Shaping an antibody against a DUF3791 domain-containing protein

The starting design is an antibody Fv that sits against a mostly helical surface of a DUF3791 domain-containing protein from Bacteroidales. All structures and outcomes here are computed, and none has been checked by experiment.

Target: MDLEINDKNLYLLLPGKVSRMVQIYSHEYNIPIIEALKRFYLSDTYKKLADETTKLWHYGAVALYQEFIDELKNKENENGNK

Starting design: VH: EVQLQESGTELVKPGASVKISCKASGYTSTNYLMHWVKQRPEQGLEWIGYINMKDGTIKYNEKFKVKATLTADQSSSTAYMQLNSLTSEDSAVYFCKRQDQLLLSSEYWGQGTTLTVSS VL: DIELTQSPSSLSASLGGKVTITCKASQDIEGYLGWYQHKPGKGPRLLIHYTVFLQPGIPSRFRGSGSGRDYSFSISNLEGGDIATYYCLQKYQSYTFGGGTKLEIK

Backbone model:
């Protein structure tokens, strides 16, 4: 269980975390799963998750969901003020 | 900001039909669901169903599948709920709720329509 | 059909105090539970989605927790504006509201 996570093996962990997080987003907001997945993969949260140096791969799906939702809140505030 | 305006309070006889409207105004896109919710004092809140304002897709609570018919007029941003074969059990306050699908912030509720079915 | 048993049906508490409301589902709902505030003459207001996540503008004195079948909602530092009826809502399969909890503040 003491597998060191690096840039060569991170891809093995991402599908499960992403799948569950996107499932929550899709279900809570009634968004088609493919659209929810597209929105996540274009997000800054995904970019951070895919960068092993940020250590976001330690986050469970729910904590990752919080990061993504916080990003969406911030972007909504920026756009809603125009 | 988004506002939802429901049609006025109704007093109707058993056996009749009624059509309640919910009009969205303000900043409005078509990417939202319009939900309907029934409130009775002893029963609390019950979800009736939704209609997708963009593509017309509908989902019903099975309990209301025969009682309620949801429709929409996208050009006027108005959702409708028709209730048929009214009985005293249909006396309630009916709310519409807009759930936006693009951004987090967006649940908007109508003021409620009181329906009284007098025997 | 998923049933939600919400307890208690009514509460009375003091300003500045804390209350806790529970909601038990008839089956595992995987965290798909929200909390609503409802004041007379207005539509309900979503406070918390997916068990724990506060909606924008909702103060952190509102808190949700739970998993599986068992969920809790609390309000700390009670204010007069918190007088309302509170409902849990599951959205795991269809949508089911709990029976509601009327909160009075002395």

Numbering runs sequentially along each chain, without an antibody scheme. Light-chain Tyr32, His49, Tyr50 and Lys91 surround target Glu28, while light-chain Phe53 rests against target Val62, Tyr65 and Gln66. Heavy-chain Gln99 and Gln101 hydrogen-bond to target Asn30, and heavy-chain Leu104 nestles against target Tyr29, Ile69 and Leu72. Each mutant is made from, and compared with, the best design so far, called the working design.

Are heavy-chain D100N and L102D, with light-chain G31D, bad news for binding?

Result: Yes, predicted binding is far worse. Heavy-chain Leu102 only grazes target Arg39, and the other replaced residues make no lasting contact. The mutant cannot be placed reliably on the target, and the old contacts do not explain why.

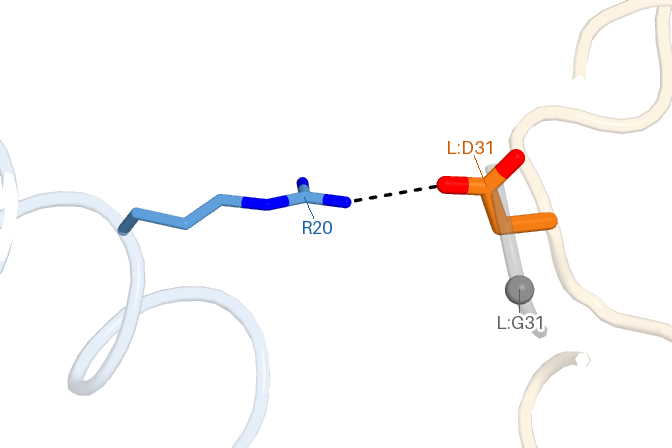
Light-chain G31D near target Arg20, with the old side chain gray, the new one orange and the target's residues blue. Only one of the repeated predictions is pictured each time, with dashes for its possible hydrogen bonds; the description keeps to bonds found in a majority of the models.

Would you estimate that heavy-chain Q99K with light-chain Y32L and F53L improves, impairs or maintains binding?

Result: It likely impairs binding severely, with no dependable modelled fit. The substitutions remove an amide bonded to target Asn30 and aromatic rings lying against the target's helices. Any of these losses could matter.

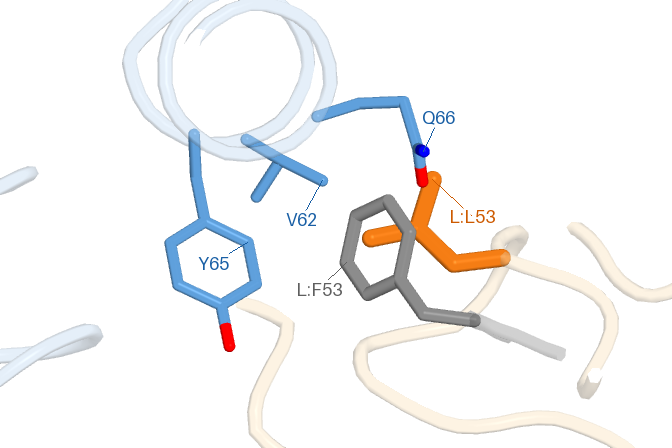
Light-chain F53L beside target Val62, Tyr65 and Gln66.

Does the light-chain Y32W and K91Q mutant represent an improvement?

Result: No, a large predicted regression, with no clear placement. Light-chain Lys91 forms a salt bridge with target Glu28, which neutral glutamine cannot do. Tryptophan might also crowd target His27 and Glu28, so the cause remains open.

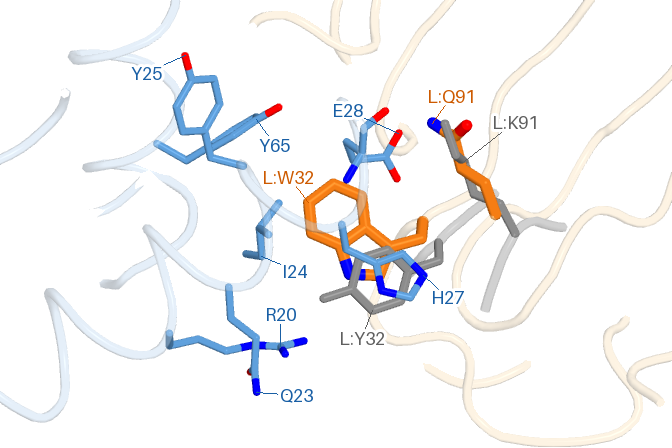
Light-chain Y32W and K91Q, overlaid on the working design's pose, near target Ile24, His27 and Glu28.

Is heavy-chain Q99V with light-chain Y32Q bad news?

Result: Yes, expected binding falls sharply, and the new contacts are uncertain. Valine's side chain cannot hydrogen-bond to target Asn30, and glutamine offers target His27 and Glu28 no flat ring. Either could account for the fall.

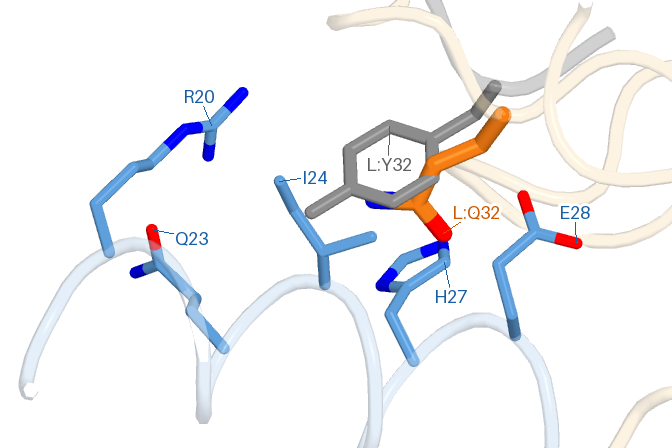
Light-chain Y32Q, overlaid on the working design's pose, near target Ile24, His27 and Glu28.

Do heavy-chain L102F and L103P with light-chain F53N improve, impair or maintain binding?

Result: They are predicted to impair it, and no trustworthy pose emerges. Heavy-chain Leu103 leans on target Glu76, and proline may distort its loop. Small, polar asparagine probably also covers target Val62, Tyr65 and Gln66 less well than phenylalanine.

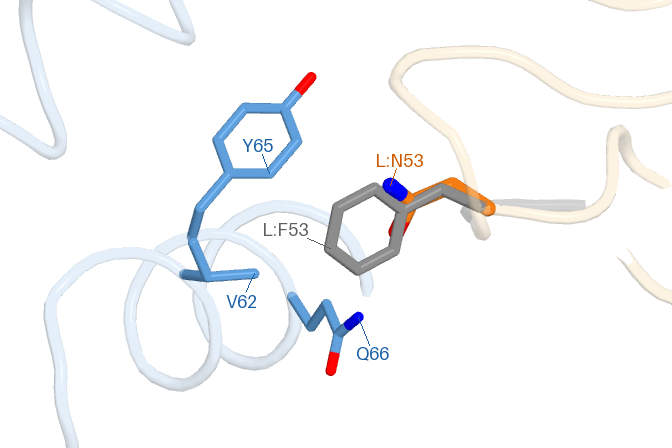
Light-chain F53N beside target Val62, Tyr65 and Gln66.

Is light-chain L33K with Y50W an improvement?

Result: No, computed binding is much poorer, with no reliable fit. Light-chain Tyr50 hydrogen-bonds to target Arg20 and lies against Ile24 and Glu28, whereas tryptophan is bulkier and lacks the hydroxyl. Light-chain Leu33 only brushes the target, but this position usually faces the antibody core, where lysine could be disruptive.

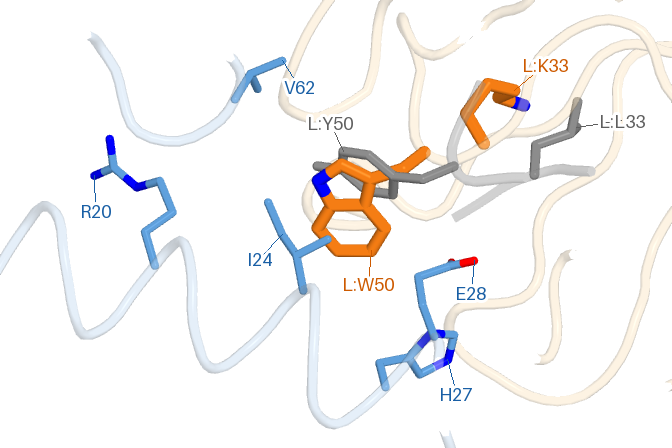
Light-chain Y50W and L33K near target Arg20, Ile24 and Glu28.

Do light-chain Y32M and L33Y spell trouble for binding?

Result: Yes, the prediction is far worse, and the mutant's placement is unresolved. Flexible methionine replaces the ring against target His27 and Glu28, while the larger tyrosine next door may push the loop out of shape.

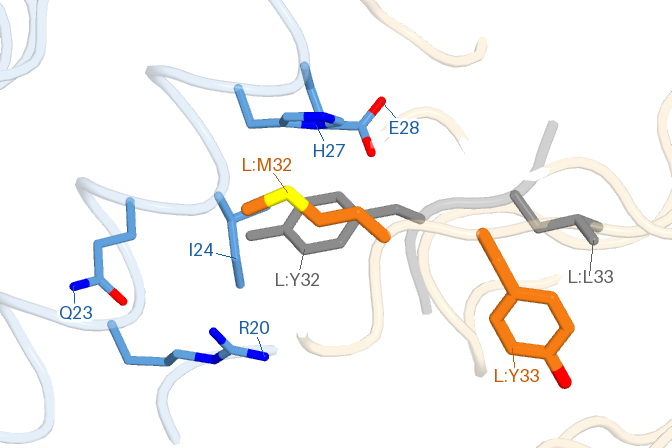
Light-chain Y32M and L33Y near target Ile24, His27 and Glu28.

Would heavy-chain L33S with light-chain Y50G strengthen, weaken or preserve binding?

Result: It is expected to weaken binding greatly. Serine offers target Asn30 less surface than leucine does, and glycine removes the side chain that reaches target Arg20, Ile24 and Glu28. Lost packing is a plausible cause, though there is no dependable pose to inspect. The starting design remains the working design.

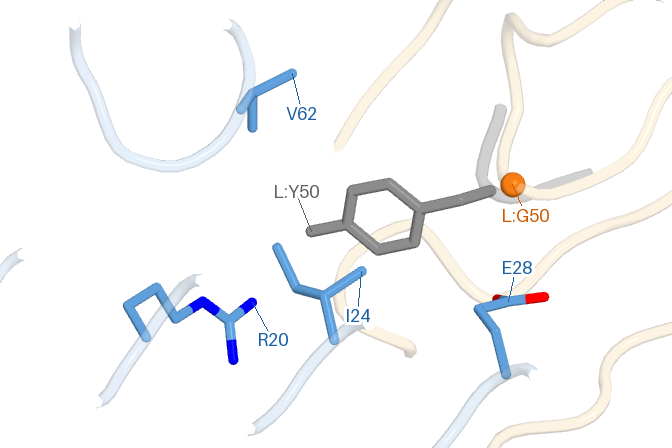
Light-chain Y50G, overlaid on the working design's pose, near target Arg20, Ile24 and Glu28.

Does heavy-chain L103F with S106D represent an improvement?

Result: Yes, predicted binding improves. Phenylalanine rests on target Glu76 as leucine did, perhaps with a broader face. Aspartate gives up serine's faint contact with that glutamate. The contacts do not reveal which substitution helps, and both join the working design.

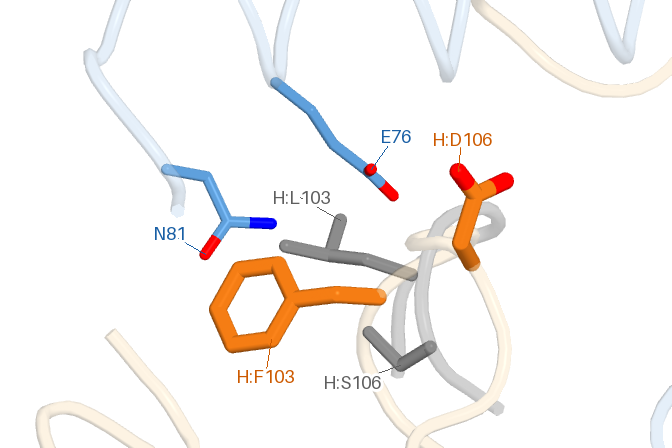
Heavy-chain L103F and S106D near target Glu76 and Asn81.

Are light-chain F53I and Q55E bad news?

Result: No, they are good news for modelled binding. Light-chain Gln55 hardly reaches target Lys73, but negatively charged glutamate forms a salt bridge with it. Isoleucine loses target Val62 while staying against Tyr65 and Gln66. The charge pair is a plausible source of the gain, though it is not tested alone. Both substitutions carry forward.

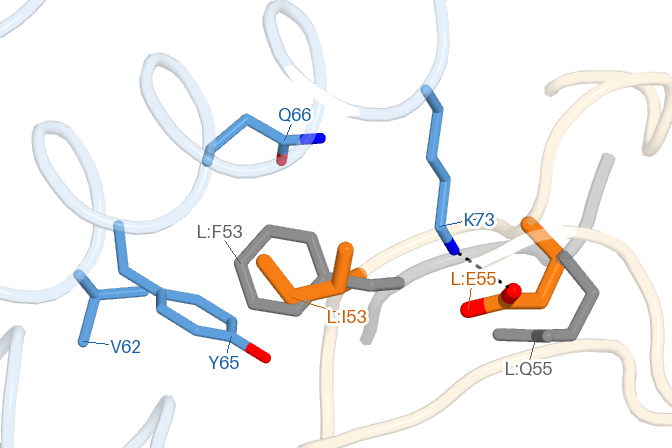
Light-chain F53I and Q55E beside target Val62, Tyr65, Gln66 and Lys73.

Do heavy-chain T30L and G56L with light-chain Y32F improve, impair or maintain binding?

Result: They are predicted to improve it. By now, light-chain Tyr32 hydrogen-bonds to target Arg20 and covers Ile24, His27 and Glu28. Phenylalanine loses that bond but keeps the packing, suggesting that the hydroxyl is dispensable. Light-chain Tyr50 also gains a backbone hydrogen bond to target Glu28. Neither heavy-chain position holds a steady target contact before or after, though indirect effects are possible. All three substitutions are kept.

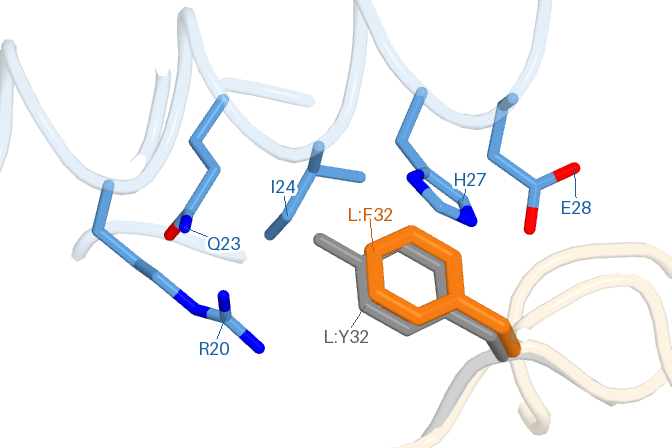
Light-chain Y32F beside target Arg20, Ile24, His27 and Glu28.

Is heavy-chain Q99L with light-chain Q93N an improvement?

Result: No, predicted binding is about the same. Heavy-chain Gln99 hydrogen-bonds to target Asn30 and the Glu28 backbone, whereas leucine lies against target Tyr29, which may compensate. Light-chain Tyr50 loses its backbone bond to target Glu28, and light-chain position 93 has no lasting contact either way. Neither substitution is kept.

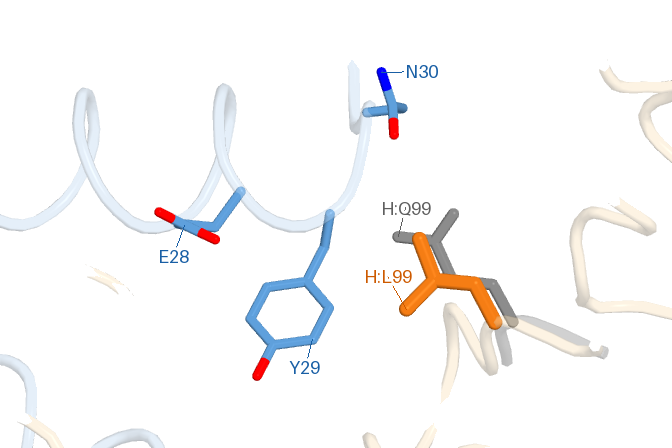
Heavy-chain Q99L beside target Glu28, Tyr29 and Asn30.

Are heavy-chain T28S and T57N bad news?

Result: No, the prediction is neither good news nor bad. Serine drops a glancing contact with target Lys82, and neither residue at position 57 engages the target steadily. The working design stands.

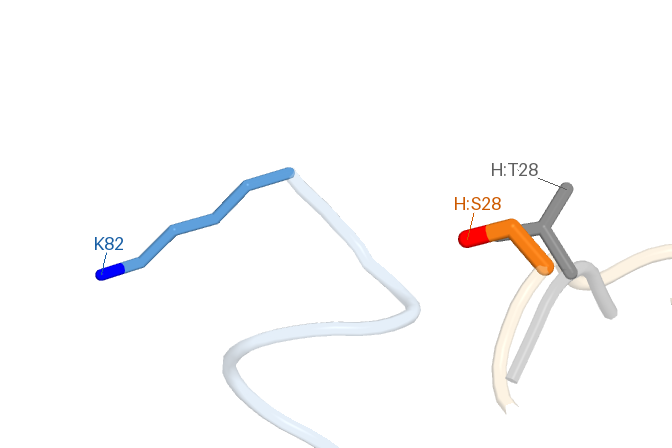
Heavy-chain T28S near target Lys82.

Would you expect heavy-chain Y50H with light-chain Y50M to improve, impair or maintain binding?

Result: Predicted binding is badly impaired. Histidine skims target Asn30 as tyrosine did. Methionine touches target Ile24, Glu28 and Tyr65, but the hydrogen bonds to Arg20 and Glu28 disappear. Heavy-chain Gln99 loses its bond to target Asn30, and heavy-chain Leu104 leaves target Tyr25 while gaining a backbone bond to Glu76. The lost polar contacts may outweigh these gains. Both substitutions are dropped.

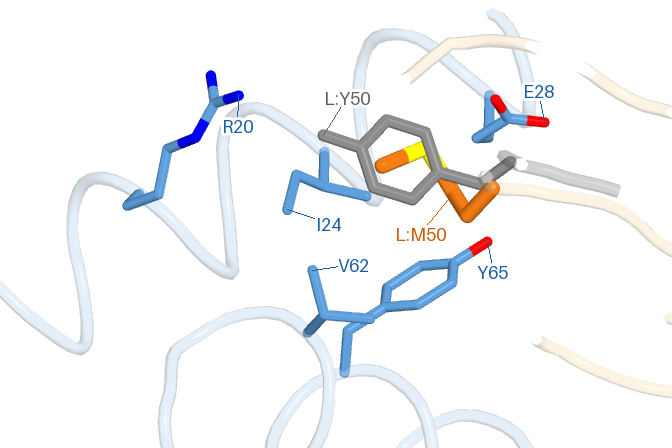
Light-chain Y50M beside target Arg20, Ile24, Glu28 and Tyr65.

Do heavy-chain T28S, N52S and I58T represent an improvement?

Result: No, expected binding is essentially unchanged. The faint contact with target Lys82 goes again, and the other two positions lack steady target contacts before and after. None is adopted.

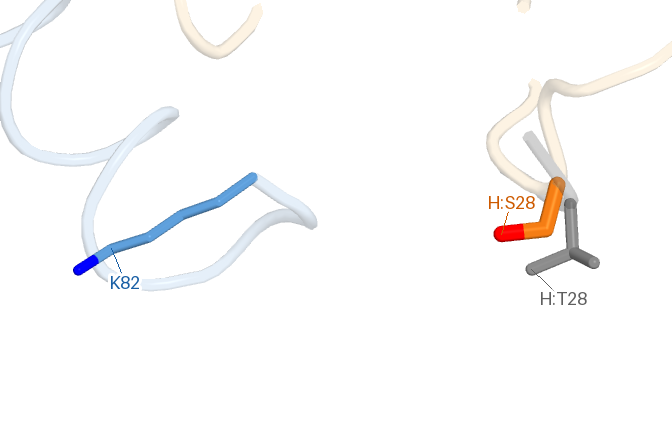
Heavy-chain T28S shown with target Lys82.

The best design overall carries heavy-chain T30L, G56L, L103F and S106D with light-chain Y32F, F53I and Q55E. It is predicted to bind far better than the start, with moderate confidence in its modelled interface.

Final design: VH: EVQLQESGTELVKPGASVKISCKASGYTSLNYLMHWVKQRPEQGLEWIGYINMKDLTIKYNEKFKVKATLTADQSSSTAYMQLNSLTSEDSAVYFCKRQDQLFLSDEYWGQGTTLTVSS VL: DIELTQSPSSLSASLGGKVTITCKASQDIEGFLGWYQHKPGKGPRLLIHYTVILEPGIPSRFRGSGSGRDYSFSISNLEGGDIATYYCLQKYQSYTFGGGTKLEIK

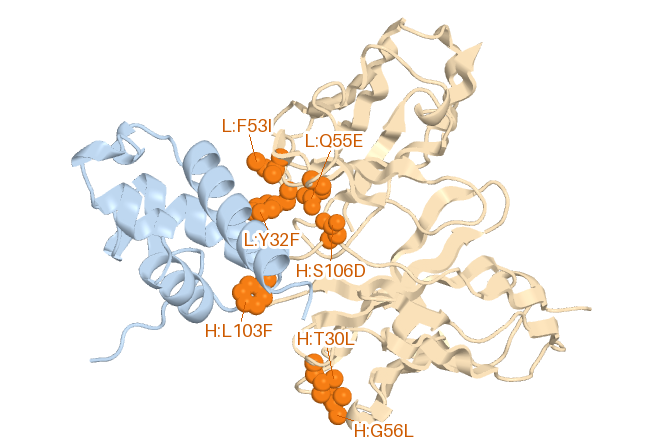
The final complex, with the target pale blue, the binder pale orange and side chains that differ from the start as orange spheres.

The predictions favor enclosing target Glu28 with light-chain residues: a positive Lys91, an aromatic Phe32, His49, and a Tyr50 that also hydrogen-bonds to target Arg20. Around target Asn30, they favor polar partners in heavy-chain Gln101 and light-chain Tyr95, while heavy-chain position 99 appears to accept glutamine or leucine. They also favor an acidic light-chain Glu55 opposite target Lys73, and hydrophobic packing from light-chain Ile53 on target Tyr65, heavy-chain Phe103 on target Glu76, and heavy-chain Leu104 among target Tyr25, Tyr29 and Leu72.

Because every mutant combines substitutions, the cautions are tentative. The predictions argue against neutralizing light-chain Lys91, replacing light-chain Tyr50, putting charge or bulk at light-chain Leu33, or straying from phenylalanine or tyrosine at light-chain position 32.